Reading an interface, one substitution at a time: a minibinder against a GCN5-related N-acetyltransferase

The target is a GCN5-related N-acetyltransferase from Saprospirales, a member of a family that moves acetyl groups from acetyl-CoA onto other molecules. The binder is an 83-residue minibinder. All structures and outcomes here, whether gains, losses or ties, are computed estimates, not measurements.

Target sequence: MQNIYLIREGTIAEVVGLSLLIPEFSAPYQEDEYTLRLQGVPSLILVAEHADRVVGFKVGYAKRAEIFYSWMGAVLPEYRQAGVAKALAQAQENWAKLHGFQFIQCKTRNRLKAMLHFALGNGFDIIGVEKREVVGEYRILLQKFL

Starting design, the first baseline: NLSGSLEKMLDFLNGLSMDEVLEFLKERLRRKYPGVTDIEVTRNGDKATITGRYGDKIIIIKITRKDGQIILLIIIIPDDSSQ

In the starting model, the binder's strand 4 (Ile70 to Pro78) lies along the target strand holding Tyr5, Leu6 and Ile7, and Leu72, Ile74 and Ile76 share backbone hydrogen bonds with it. Leu73 and Ile75 reach Ala87 and Ala91 on a target helix, while Ile77 and Pro78 cover target Trp95. Binder helix 1 adds Glu7 and Leu10 against target Ile4, Lys57 forms a salt bridge with target Glu9, and the tail, Asp80 and Ser81, meets target His99. Each step below tests substitutions on the current baseline.

1. Q: Step 1 joins p.Leu6His + p.Leu10Met + p.Leu72Tyr. On helix 1, Leu6 grazes target Ile4 and Leu10 rests on Asn3 and Ile4. On strand 4, Leu72 pairs backbone to backbone with Asn3 and Tyr5 and covers Ile4. Better, worse or tie?
A: Worse, by a large predicted margin, so the baseline stays. The model gives no reliable placement for the new side chains, so contacts cannot explain the loss or divide the blame.

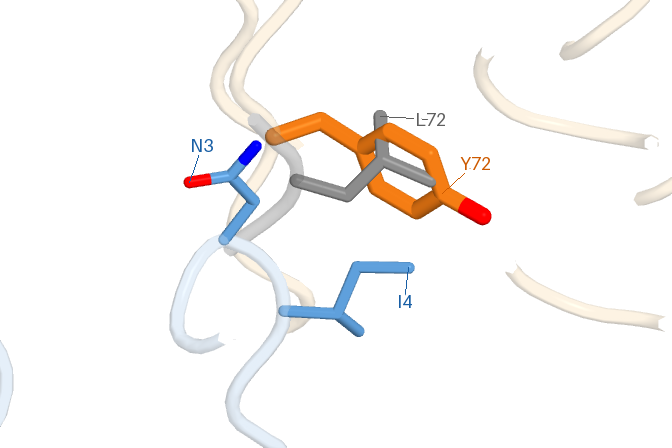
Close-up of p.Leu72Tyr near target Asn3 and Ile4, with the old side chain gray, the new one orange and target residues blue. In every panel, a dashed line is a polar contact in that particular model; only those that persist from model to model count as bonds in the text.

2. Q: Step 2 is p.Gln83Asn, at the binder's last residue, which has no lasting contact with the target. Could you say whether this is a favourable change for binding?
A: Neutral, by prediction: neither favourable nor harmful. The baseline stays. Asn83 also finds no steady partner, so a swap between two similar amides has little to act on.

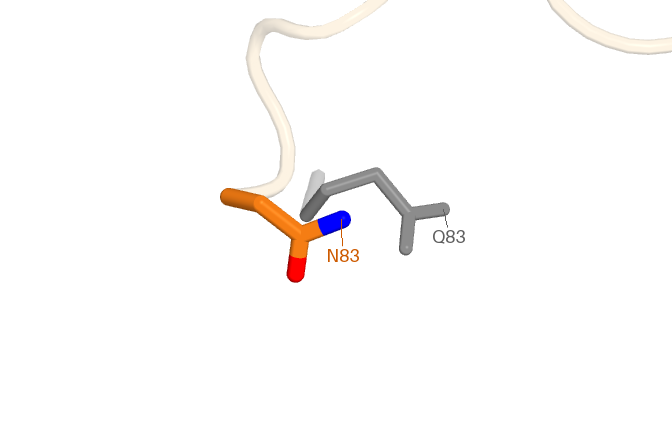
Close-up of p.Gln83Asn, with no target residue close enough to be drawn.

3. Q: Step 3 joins p.Gln69Arg + p.Ile71Val + p.Leu72Tyr, all on strand 4. Gln69 brushes target Asn3, Ile71 sits against Asn3, and Leu72 has the contacts described in step 1. True or false: the trio makes a weaker binder?
A: True; it is predicted to be much weaker, and the baseline stays. Tyr72 still covers Ile4 but keeps its backbone pairing only with Asn3, not Tyr5. Val71 holds Asn3, Arg69 touches nothing steadily, and Glu7 leaves Ile4. Leu6 and Ile60 gain contacts with Ile4 and Asn94, evidently not enough. The bulkier, more polar tyrosine may disturb the strand pairing, though the trio is not separated.

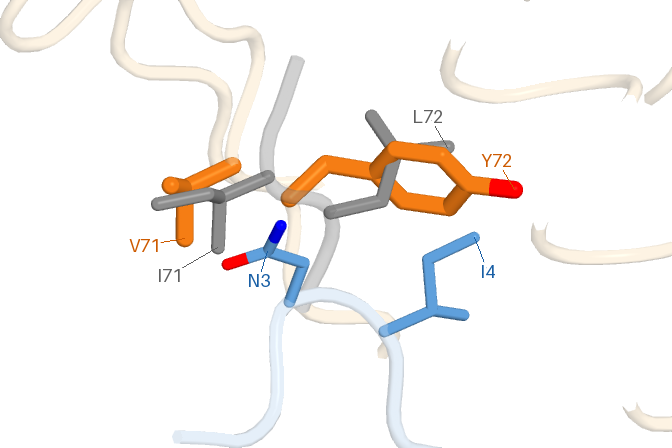
Close-up of p.Leu72Tyr and p.Ile71Val near target Asn3 and Ile4.

4. Q: Step 4 is p.Ile70Phe, at the start of strand 4, where the backbone of Ile70 hydrogen-bonds to target Asn3. Does it improve complementarity at the interface?
A: No, predicted binding is unchanged, and the baseline stays. Phe70 keeps the same backbone bond. Since the side chain itself has no listed target contact, its size probably matters little.

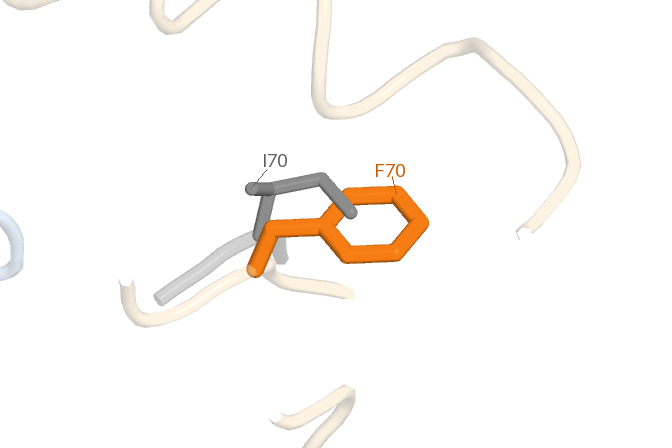
Close-up of p.Ile70Phe, with no target residue close enough to be drawn.

5. Q: Step 5 joins p.Ser3Glu + p.Ile71Thr. Ser3, on helix 1, grazes target Ile4 and Leu6; Ile71 sits against Asn3. Tighter or looser?
A: Neither, really, according to the prediction, and the baseline stays. Glu3 now rests on Ile4 and Leu6 and its side chain hydrogen-bonds to the backbone of Ala51, but it also comes near the like charges of Glu49 and Asp52. These effects may cancel. Thr71 keeps the Asn3 contact.

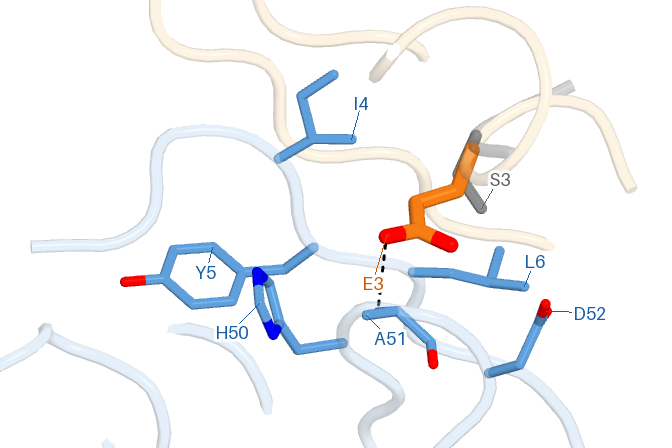
Close-up of p.Ser3Glu near target Ile4, Tyr5, Leu6, His50, Ala51 and Asp52.

6. Q: Step 6 joins p.Leu10Thr + p.Gln69Ser + p.Ile77Ala. Leu10 covers target Asn3 and Ile4, Gln69 brushes Asn3, and Ile77, near the end of strand 4, lies against Asn94 and Trp95. Better, worse or tie?
A: Worse, and far so in the prediction; the baseline stays. No dependable pose is available for the new residues. All three side chains shrink, so lost contact area is a plausible cause, but the contacts cannot confirm it.

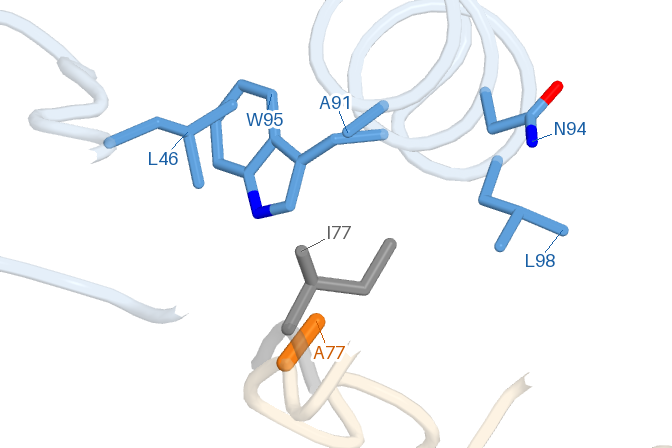
Close-up of p.Ile77Ala near target Leu46, Ala91, Asn94, Trp95 and Leu98.

7. Q: Step 7 joins p.Pro78Asp + p.Ser81Asp. Pro78 nestles against target Glu9, Leu44 and Trp95. Ser81, in the tail, touches His99, and its side chain hydrogen-bonds to the backbone of Leu98. Is the pair favourable?
A: No, it is predicted to be strongly unfavourable, and the baseline stays. The new pose is too uncertain to read. One likely problem is that Asp78 would put a negative charge where Pro78 met the negative Glu9.

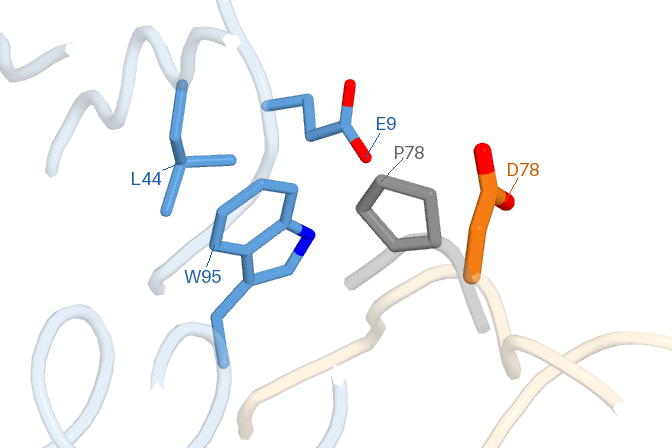
Close-up of p.Pro78Asp near target Glu9, Leu44 and Trp95.

8. Q: Step 8 joins p.Asn1Gln + p.Glu7Leu + p.Ile74Ala. Asn1 grazes target Leu6, Glu49 and Asp52; Glu7 rests on Ile4; Ile74 pairs by backbone with Tyr5 and Ile7 and covers Leu6. True or false: the result is a weaker binder?
A: True; the prediction is plainly weaker, and the baseline stays. Ala74 keeps both backbone pairings but loses Leu6, while Gln1 and Leu7 hold no steady contact. Leu6 of the binder gains Ile4. The lost nonpolar cover at position 74 may contribute, though three changes are mixed.

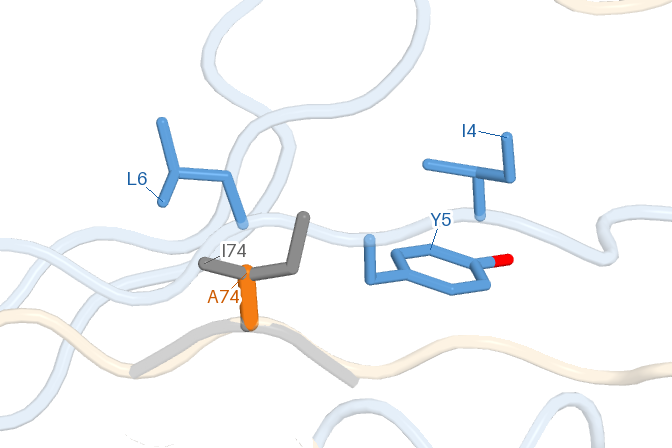
Close-up of p.Ile74Ala near target Ile4, Tyr5 and Leu6.

9. Q: Step 9 joins p.Lys62Gln + p.Ile70Met + p.Ile71Val. Lys62, on strand 3, brushes target Gln90 and Asn94; Ile70 has its backbone bond to Asn3; Ile71 sits against Asn3. Does this improve complementarity?
A: No, binding is predicted to stay about the same, as does the baseline. Gln62 grazes only Gln90, and Met70 and Val71 merely skim Asn3. Contacts thin out without a visible cost, which the model does not explain.

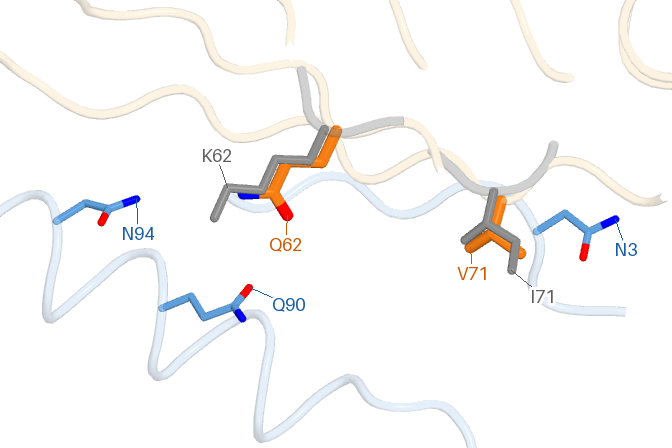
Close-up of p.Lys62Gln and p.Ile71Val near target Asn3, Gln90 and Asn94.

10. Q: Step 10 joins p.Glu7Ala + p.Ile71Thr. Glu7 rests on target Ile4 from helix 1, and Ile71 sits against Asn3. Tighter or looser?
A: Tighter, by prediction, and both substitutions enter the baseline. Ala7 only lightly touches Gln2 and Ile4, and Thr71 keeps Asn3. Removing a charge from beside nonpolar Ile4 may help, but the pair is not separated.

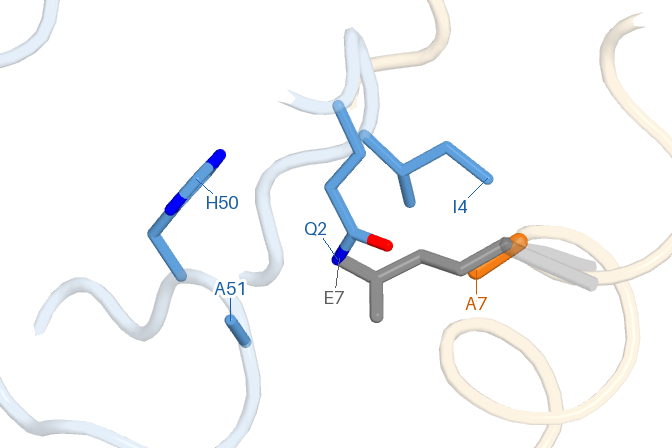
Close-up of p.Glu7Ala near target Gln2, Ile4, His50 and Ala51.

11. Q: Step 11 joins p.Leu10Gln + p.Ile77Glu. Leu10 now rests on target Ile4, and Ile77 on Asn94 and Trp95. Better, worse or tie?
A: Worse, with a large predicted drop; the baseline stays. The Gln10 side chain gains a hydrogen bond to the backbone of Asn3, but Glu77 only skims Leu98, and Ile75 loses Ala91. A charge replacing a nonpolar side chain beside Trp95 is the likelier fault.

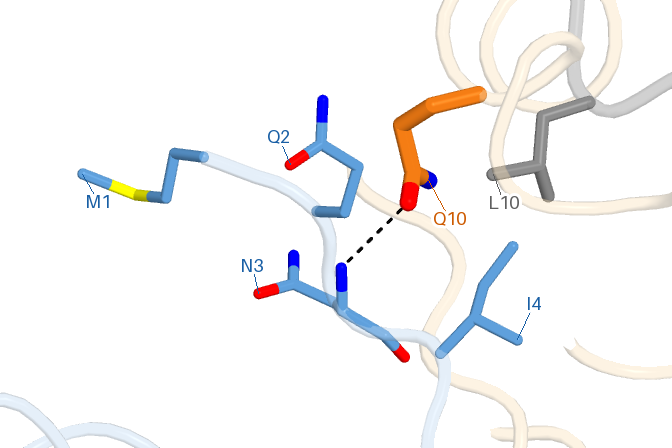
Close-up of p.Leu10Gln near target Met1, Gln2, Asn3 and Ile4.

12. Q: Step 12 joins p.Ile60Val + p.Pro78Asn. Ile60, on strand 3, grazes target Asn94; Pro78 covers Glu9, Leu44 and Trp95. Is the pair favourable?
A: No, the prediction is heavily unfavourable, and the baseline stays. Asn78 gains hydrogen bonds, from its backbone to Glu9 and Trp95 and from its side chain to Glu9, yet no longer covers Leu44 or Trp95. Val60 has no steady contact, and Ile77 loses Asn94. The new polar bonds apparently do not repay the lost nonpolar cover.

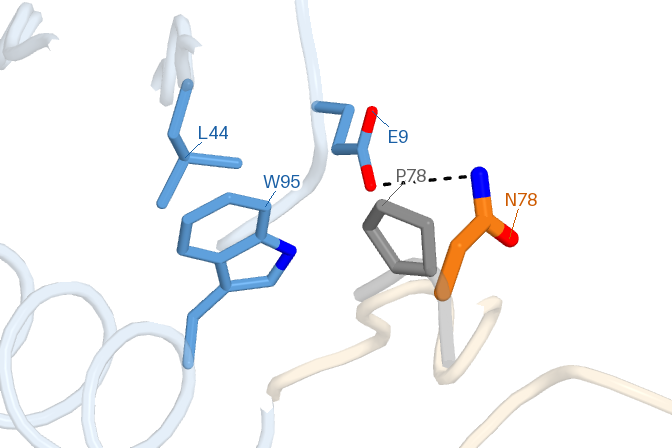
Close-up of p.Pro78Asn near target Glu9, Leu44 and Trp95.

13. Q: Step 13 joins p.Asn1Glu + p.Ile77Gln. Asn1 brushes target Leu6 and Glu49; Ile77 lies against Asn94 and Trp95. True or false: this weakens the binder?
A: True; it is predicted to become far weaker, and the baseline stays. Glu1 settles on Leu6, while Gln77 keeps Trp95 but loses Asn94. A polar amide may suit this nonpolar spot poorly, although Glu1 could share the blame.

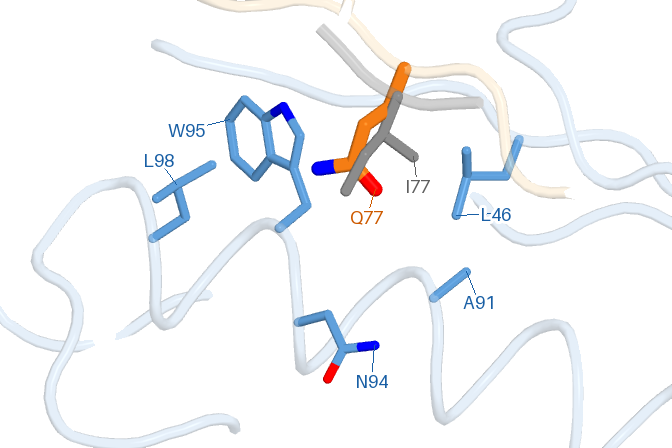
Close-up of p.Ile77Gln near target Leu46, Ala91, Asn94, Trp95 and Leu98.

14. Q: Step 14 joins p.Leu72Ile + p.Leu73Phe + p.Ser82Asn. Leu72 pairs with target Asn3 and Tyr5 and covers Ile4; Leu73 touches Tyr5, Ile7 and Ala87; Ser82 has no steady contact. Does complementarity improve?
A: Yes, predicted binding improves, and all three join the baseline. Ile72 keeps its predecessor's contacts. Phe73 holds Tyr5 and Ala87 and adds Gly83 and Val84, while Asn82 stays free. Leu6 and Ile60 gain Ile4 and Asn94, though Lys47 now nears the like-charged Lys86. The larger aromatic ring probably fills more space, but credit remains shared.

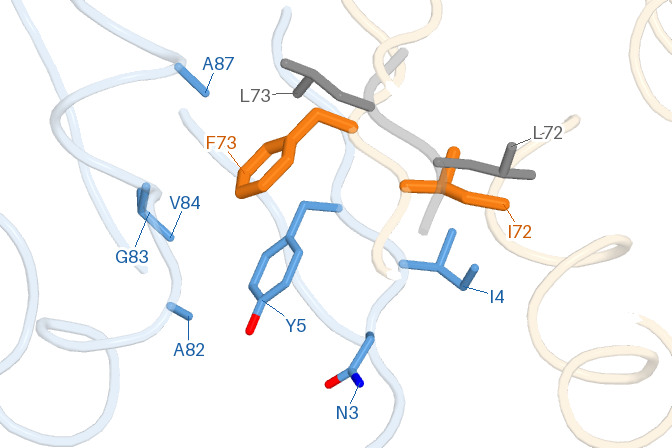
Close-up of p.Leu73Phe and p.Leu72Ile near target Asn3, Ile4, Tyr5, Ala82, Gly83, Val84 and Ala87.

15. Q: Step 15 is p.Ile76Val, on strand 4, where Ile76 covers target Leu6 and pairs by backbone with Ile7. Tighter or looser?
A: Neither, really; the prediction barely moves, and the baseline stays. Val76 keeps the backbone pairing but loses Leu6. The side chain is only slightly smaller and still nonpolar, which may be why the cost is negligible.

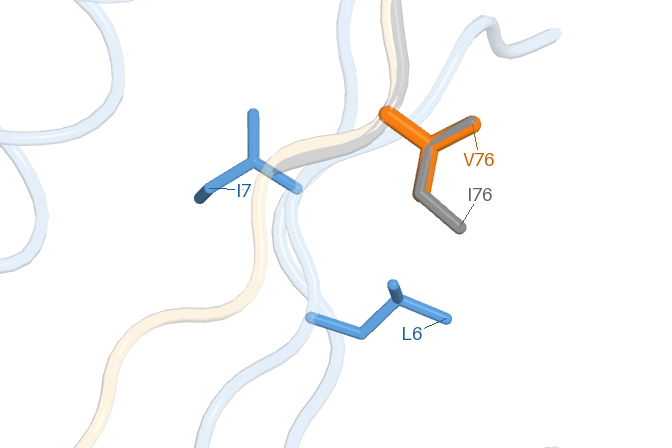
Close-up of p.Ile76Val near target Leu6 and Ile7.

16. Q: Step 16 joins p.Lys62Gln + p.Thr71Asn + p.Ile72Asn. Lys62 rests on target Gln90, Thr71 on Asn3 and Tyr5, and Ile72 covers Ile4 while pairing with Asn3 and Tyr5. Better, worse or tie?
A: Worse, by a wide predicted margin; the baseline stays. Gln62 hydrogen-bonds to Gln90, and Asn72 keeps its backbone pairings but loses Ile4. Asn71 loses Tyr5, and Ser81 loses Leu98 and His99. A polar side chain facing Ile4 is a reasonable suspect, not an isolated one.

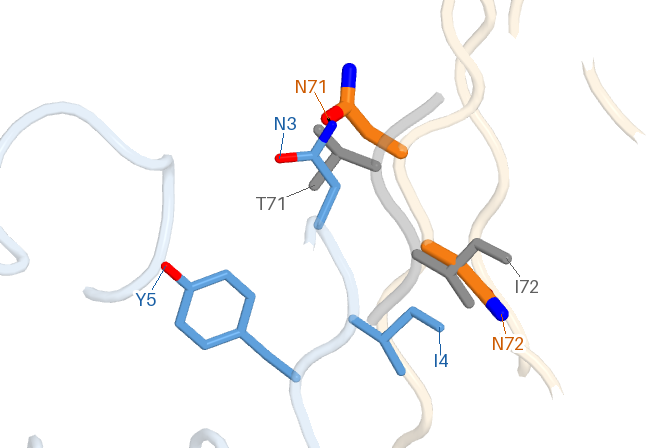
Close-up of p.Ile72Asn and p.Thr71Asn near target Asn3, Ile4 and Tyr5.

17. Q: Step 17 is p.Leu10Gln alone. In this baseline Leu10, on helix 1, leans on target Gln2. Is it a favourable change?
A: Yes, it is predicted to be favourable, and it joins the baseline. Gln10 still meets Gln2, and its side chain adds a hydrogen bond to the backbone of Asn3; Ala7 also settles on Ile4. A polar side chain likely suits these polar neighbours, and here the gain belongs to this substitution alone.

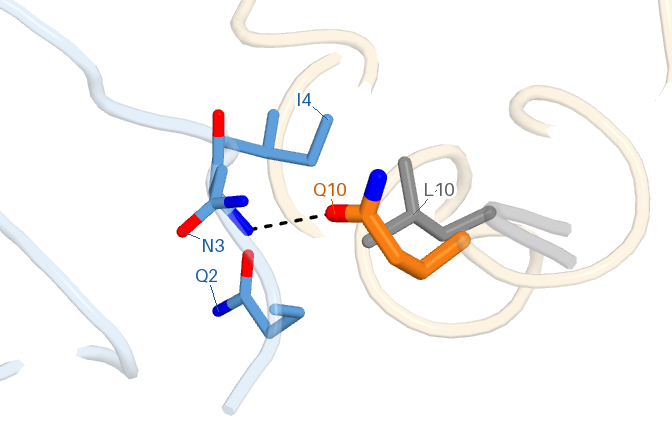
Close-up of p.Leu10Gln near target Gln2, Asn3 and Ile4.

The last baseline is the best design overall, predicted to bind far better than the start. It carries p.Glu7Ala + p.Leu10Gln + p.Ile71Thr + p.Leu72Ile + p.Leu73Phe + p.Ser82Asn.

Final design: NLSGSLAKMQDFLNGLSMDEVLEFLKERLRRKYPGVTDIEVTRNGDKATITGRYGDKIIIIKITRKDGQITIFIIIIPDDSNQ

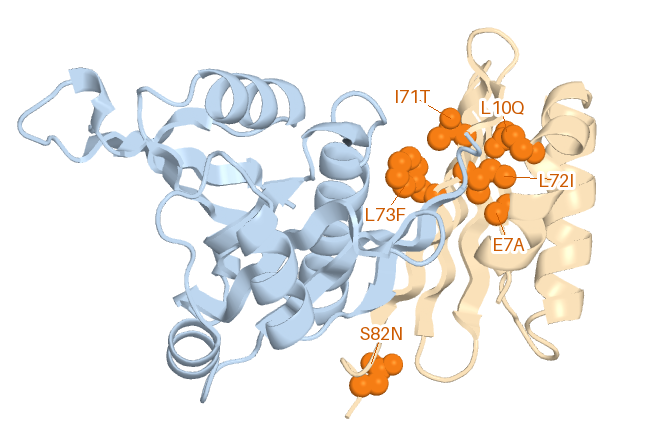
The whole final complex, with the target pale blue, the binder pale orange and the side chains that differ from the start shown as orange spheres.

What does this target want from a binder? The predictions favor a strand paired with target residues Asn3 to Ile7, carried by binder positions 72, 74 and 76. Position 72 wants a nonpolar, aliphatic side chain over Ile4: leucine and isoleucine serve, while tyrosine and asparagine appear only in groups that lose heavily. Position 74 probably wants its isoleucine, and position 76 accepts valine. Facing the target helix, position 73 seems to welcome phenylalanine, and Ile75 lies against Ile7 and Ala91.

Around Trp95, keep isoleucine at 77 and proline at 78. Alanine, glutamate and glutamine at 77, and aspartate and asparagine at 78, all fall in groups that are far worse, though none is tested alone. On helix 1, glutamine at 10 is the best-supported choice, and a small, uncharged alanine at 7 appears helpful. Position 71 tolerates valine or threonine, and position 70 is forgiving. Above all, avoid trading nonpolar cover over Ile4 or Trp95 for charge or polarity; add polar groups where the target offers a partner, as beside Asn3.